User: The target is an HPr family phosphocarrier protein from Bacillota.

Target sequence: MKSFSYTVKDELGIHARPAGMLVKEVKNFKSKVTLEKDGKVIDATRLMAVMSMGVKKDQTVTITVEGADEDAAYDALKSFFETNL

Starting binder: DIEGLILNLDMIDYEDPSLSVRISIYFDEDDNLIFEFRNLYERKRYPSRFKASELSDDDIKLIIDNIAEDFGKNLDGVYEQVVKRKREVIASQ

All structures and binding effects discussed here are computed, not measured.

The first trial is I23V, in the binder's second strand. What happens?

Expert: Predicted affinity increases, and I23V enters the working design. Isoleucine rests against target M48, whereas valine, one carbon smaller, makes no lasting contact at this stage. The contacts alone do not explain the gain.

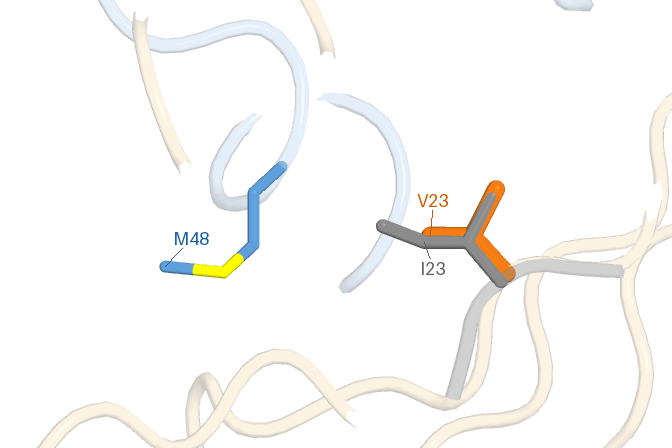
I23V beside target M48, with the old side chain gray, the new one orange and target residues blue. Dashes in these pictures mark polar contacts in a single prediction; the text follows the consensus of the predictions, so the two can differ.

User: What about S48D, in the fourth strand?

Expert: The modelled interaction gets weaker, so serine stays. Both residues touch target A16 and hydrogen-bond to its backbone. Aspartate also reaches target H15, and binder F37 replaces F35 against A16. Partly burying a charge may cost more than the added contact returns.

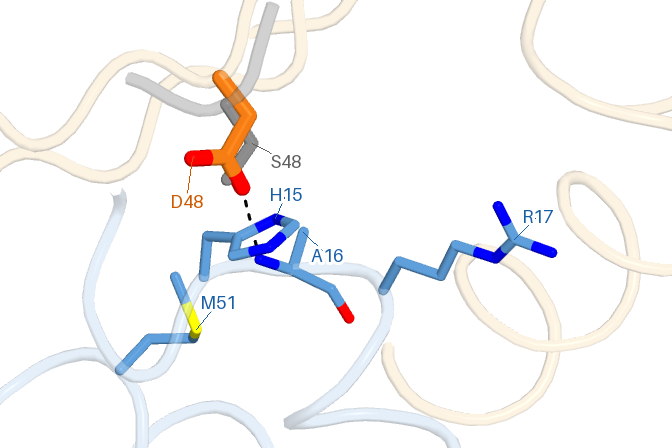
S48D with target H15, A16, R17 and M51.

User: How does F50Y, on the same strand, fare?

Expert: It is expected to enhance affinity greatly and is carried forward. The ring still lies against target H15 and R17, and tyrosine adds hydrogen bonds to H15 and the R17 backbone. Its hydroxyl probably helps by finding polar partners without sacrificing the aromatic packing.

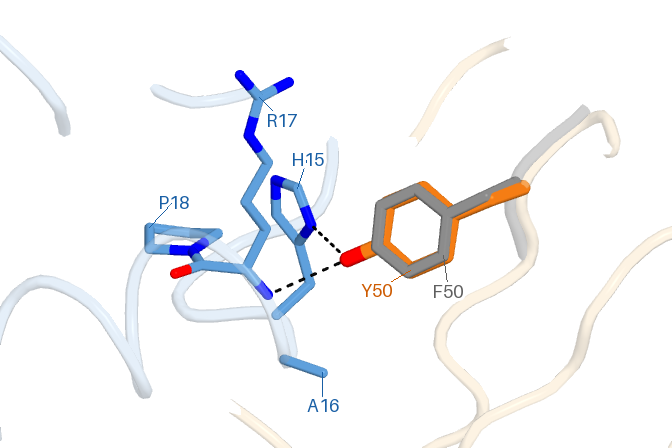
F50Y with target H15, A16, R17 and P18.

User: And D13H, in a binder loop?

Expert: Predicted affinity hardly moves, and the working design keeps D13. Histidine gives up the salt bridge to target R46, while binder M11 and L19 lose touch with target M48 and I42, respectively. Binder D70 pairs with R46 instead, which may compensate.

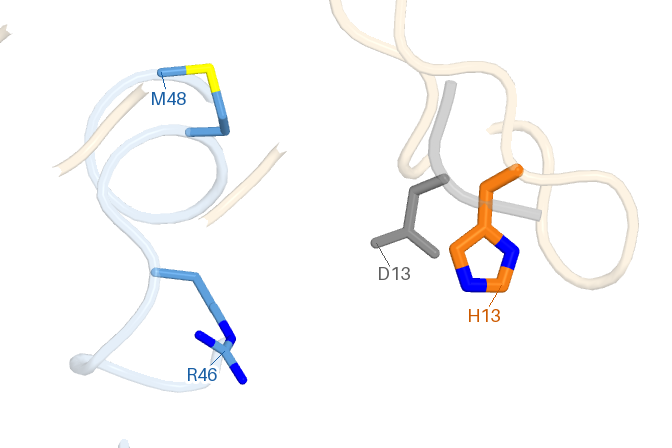
D13H near target R46 and M48.

User: What does the loop mutation L19D do?

Expert: It is predicted to be tolerated, with no gain, and is not kept. Leucine lies against target K40 and I42, while aspartate finds no stable partner. Binder S18 and D13 lose their bonds to target K40 and R46, but new contacts from binder Y46 to target M51 and S52 may offset that.

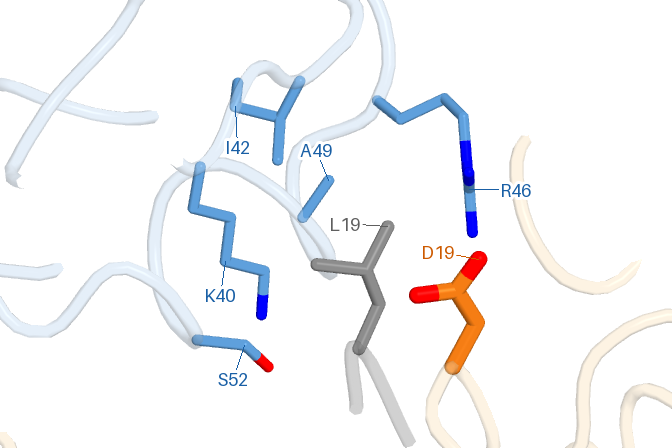
L19D with target K40, I42, R46, A49 and S52.

User: What about L55Q, in the loop before the first helix?

Expert: Predicted affinity decreases sharply, so leucine remains. It sits against target R17, which glutamine only grazes, and a new contact between binder I63 and R17 does not rescue the design. Leucine probably suits the nonpolar stretch of the arginine side chain better than an amide does.

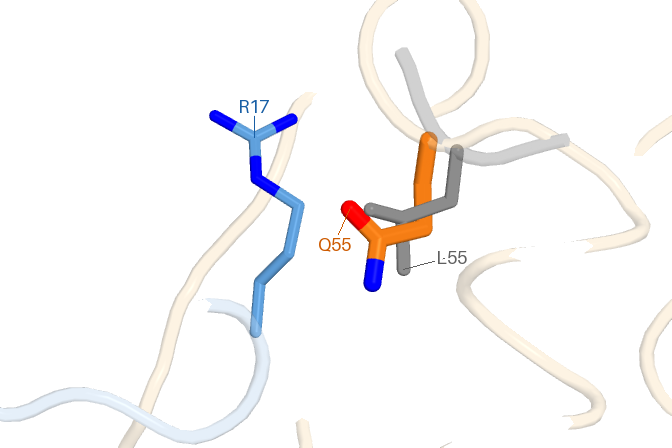
L55Q beside target R17.

User: How does E69L, in the first helix, turn out?

Expert: The modelled interaction is about as strong as before, and E69 stays. Its salt bridge to target K27 gives way to a glancing leucine contact. That charge pair seems to add little, as is common for salt bridges exposed to water.

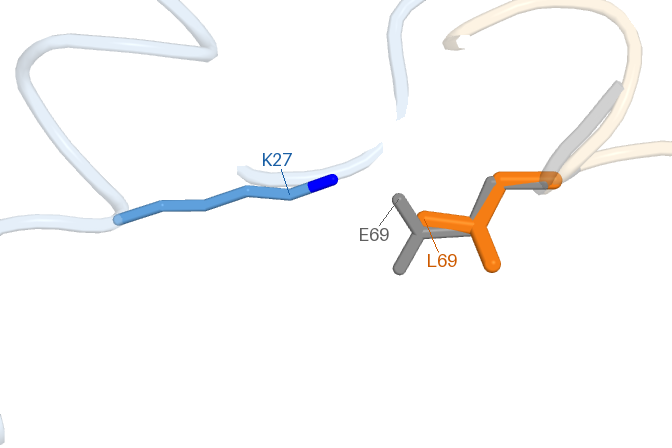
E69L beside target K27.

User: And N66M, in the same helix?

Expert: This is computed to be neutral and is not adopted. Methionine keeps asparagine's contacts with target V23 and L47 and extends to G20, K24 and K27. Losses elsewhere, including binder Y50's packing against target R17 and binder V21's against target S52, may cancel the wider reach.

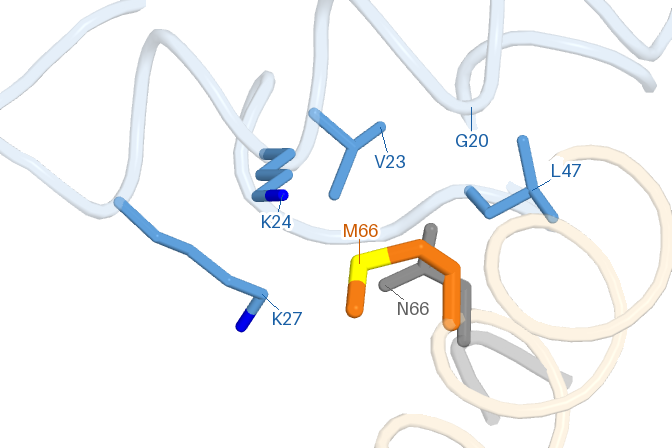
N66M among target G20, V23, K24, K27 and L47.

User: Back at binder position 19, what does L19M do?

Expert: Predicted affinity is essentially unchanged, so leucine stays. Methionine, also hydrophobic, holds on to target I42 and trades K40 for A49. Binder S18 lets go of target K40, and binder D70 takes over from D13 at target R46, apparently an even exchange.

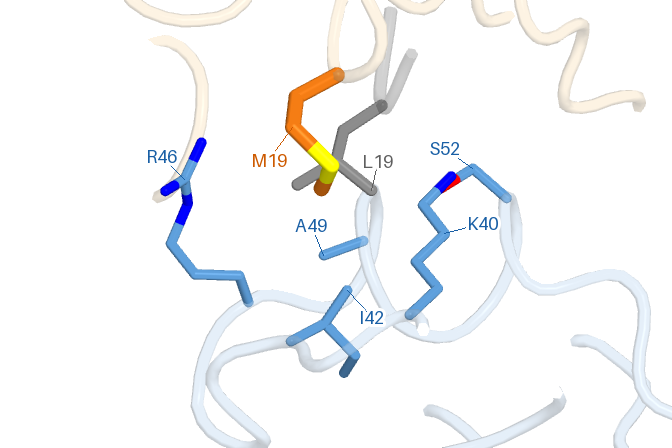
L19M with target K40, I42, R46, A49 and S52.

User: L55D puts a negative charge next to target R17. What follows?

Expert: The mutation is predicted to be severely damaging and is dropped. Aspartate does touch R17 and form a salt bridge, but binder S48 loses its hydrogen bond to target A16, other packing slips, and binder R45 nears the like-charged target K37. Together with L55Q, this suggests that the position needs hydrophobic bulk, which a charge pair cannot replace.

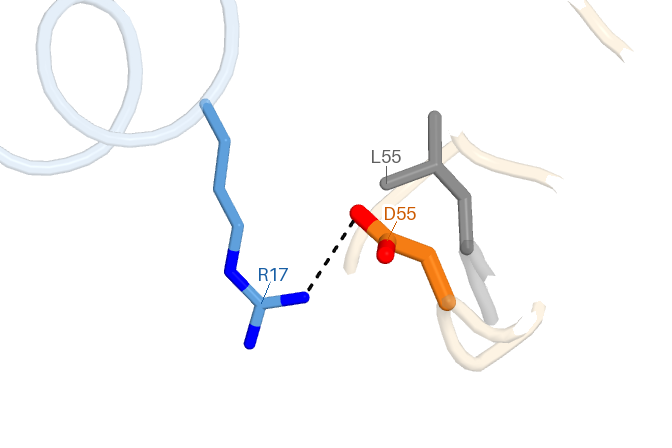
L55D beside target R17.

User: What about D59Q, in the first helix?

Expert: It is expected to leave affinity about the same, and D59 is retained. Glutamine loses the salt bridge to target R17 but still lies against that residue. Covering the arginine may matter more here than matching its charge.

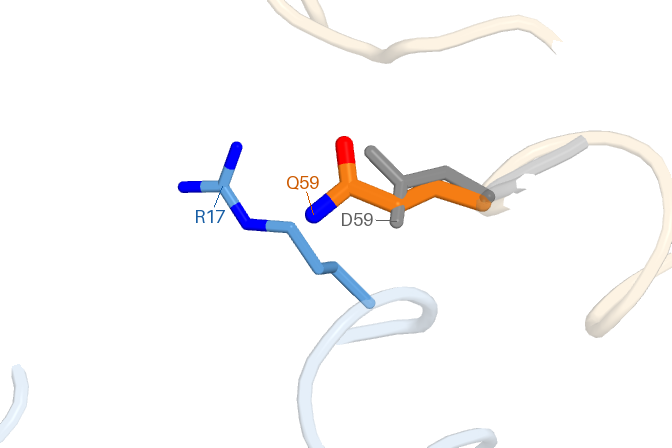
D59Q beside target R17.

User: How does the loop respond to L19N?

Expert: The change is predicted to be tolerated, without benefit, and is set aside. Asparagine leaves target I42 and only brushes K40, which also loses a hydrogen bond from binder S18. With aspartate, methionine and asparagine all neutral, leucine's contacts here appear dispensable.

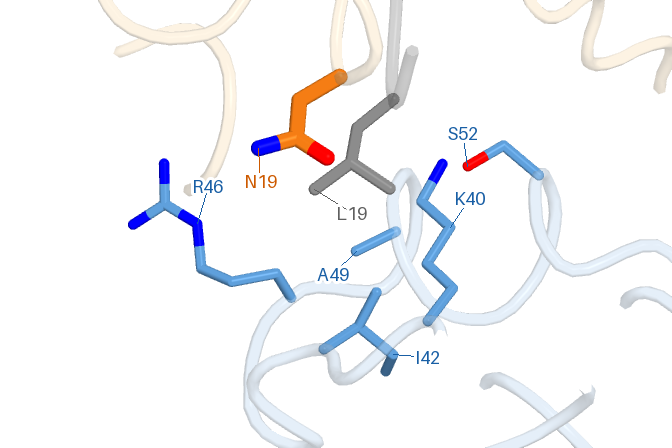
L19N with target K40, I42, R46, A49 and S52.

User: And N39D, in the third strand?

Expert: The computed effect is negligible, so N39 stays. A hydrogen bond to the backbone of target S52 is exchanged for a salt bridge to target K40. Meanwhile, binder S18 and D13 lose their bonds to target K40 and R46, so polar contacts seem to be merely reshuffled.

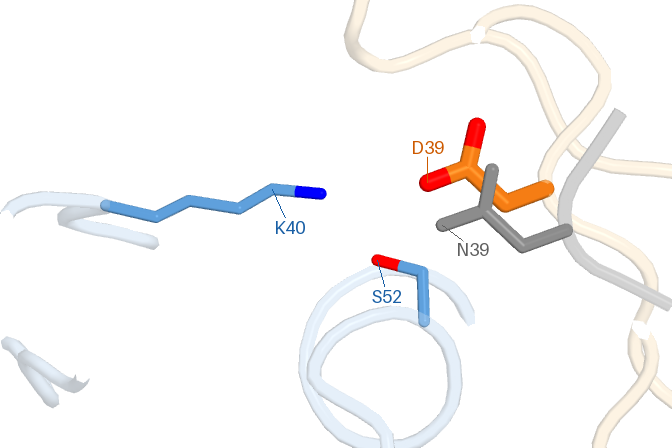
N39D with target K40 and S52.

User: What does R22G, in the second strand, do?

Expert: The modelled interaction gets much stronger, and R22G joins I23V and F50Y in the working design. Arginine has no persistent target contact and glycine only skims target M48, so direct contacts do not explain it. Elsewhere, binder F37 gains target A16, binder Y46 gains target S52, and binder D70 forms a salt bridge with target R46, while binder M11, D13 and S18 lose contacts. Removing a long, charged side chain may let the binder settle differently.

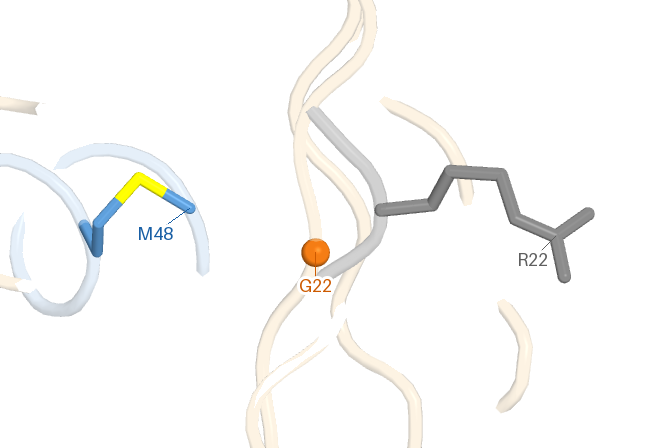
R22G near target M48.

User: What about Y46F, in the fourth strand?

Expert: Predicted affinity holds steady, and tyrosine is kept. Phenylalanine still covers target S52 and G54, though no longer M53. The ring seems to do the useful work, with little help from the hydroxyl.

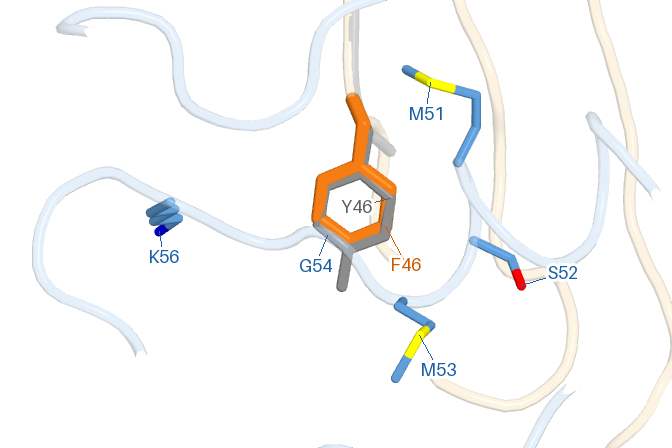
Y46F with target M51, S52, M53, G54 and K56.

User: How does L62Y, in the first helix, fare?

Expert: It is computed to be highly unfavorable, so L62 stays. Leucine fits against G20, M21 and K24 on a target helix. Tyrosine hydrogen-bonds to the K24 backbone but loses M21, and binder N66 shifts from target V23 to K27. The larger, rigid ring probably fits poorly where the helices meet.

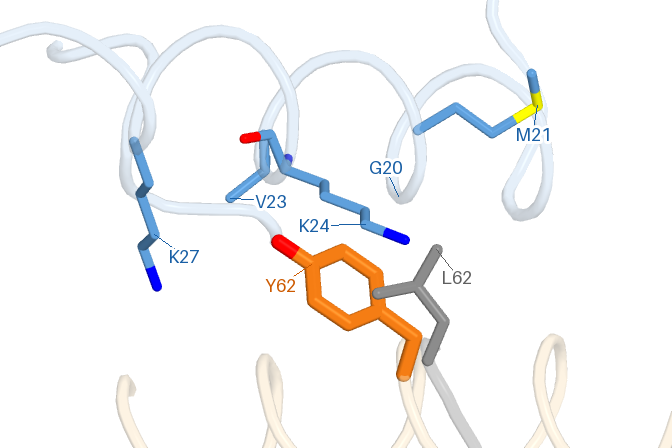
L62Y with target G20, M21, V23, K24 and K27.

User: And its neighbor, I63S?

Expert: This is expected to reduce affinity and is not carried forward. Isoleucine presses against target A16, whereas serine scarcely reaches A16 or L47, and binder F37 loses A16 too. A small polar residue likely leaves this hydrophobic patch underfilled.

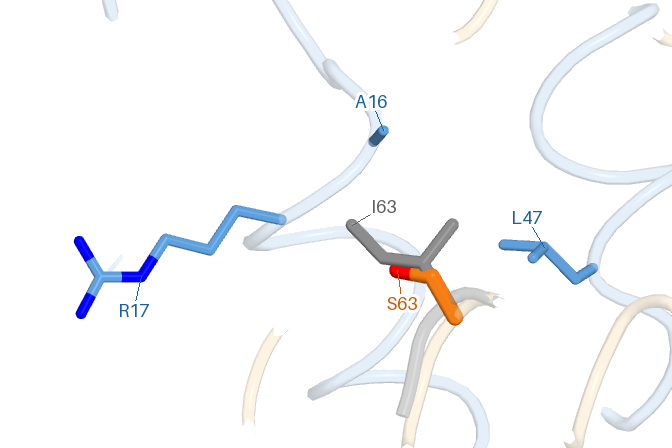
I63S with target A16, R17 and L47.

User: What does D70E do, further along that helix?

Expert: Predicted affinity decreases, so aspartate remains. Glutamate preserves the contacts with target R46 and M48 and the hydrogen bonds to the L47 and M48 backbone, but loses the R46 salt bridge. The hydrogen bond to target S52 also passes from binder N39 to Y46. The longer side chain may be unable to serve the backbone and the arginine together.

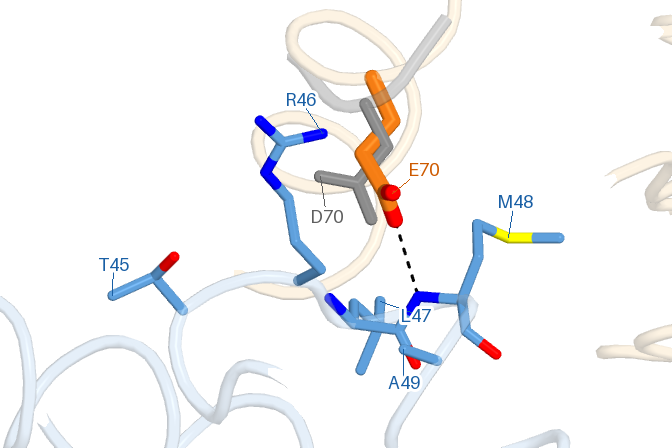
D70E with target T45, R46, L47, M48 and A49.

User: Which design is best overall, and what does this target want from a binder?

Expert: The best carries I23V, F50Y and R22G, and its predicted affinity is far higher than that of the starting binder.

Final binder: DIEGLILNLDMIDYEDPSLSVGVSIYFDEDDNLIFEFRNLYERKRYPSRYKASELSDDDIKLIIDNIAEDFGKNLDGVYEQVVKRKREVIASQ

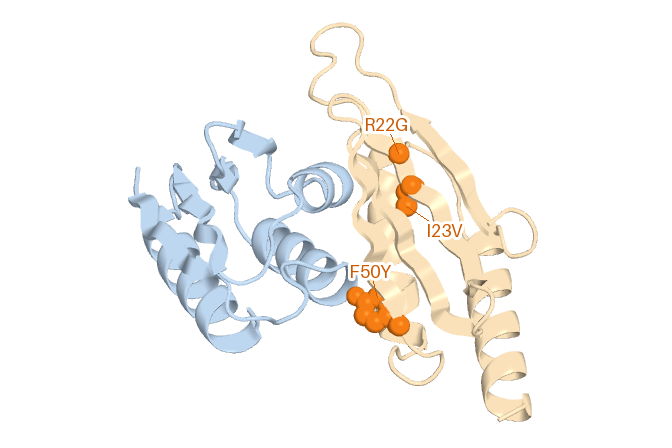
The final complex, with the target pale blue, the binder pale orange and the side chains that differ from the start as orange spheres.

The predictions favor close, largely hydrophobic packing along the target's H15 to K24 stretch. On the binder, that means tyrosine at 50 for both its ring and its hydrogen bonds, leucine at 55 against target R17, leucine at 62 against the target helix, and isoleucine at 63 and a small, neutral serine at 48 over target A16.

Around target L47 and M48, they favor aspartate at binder position 70, where it reaches both the backbone and target R46. Binder V21, V23, F37 and F71 surround target M48 in the final model. The smaller residues tried at binder 22 and 23, glycine and valine, are preferred, though the reason is uncertain.

Binder positions 13, 19, 39, 46, 59, 66 and 69 are predicted to tolerate the mutations tried, and an added salt bridge or hydrogen bond is no guarantee of improvement. The predictions argue against polar replacements at 55 or 63, a bulky ring at 62, a negative charge at 48 and a longer acid at 70.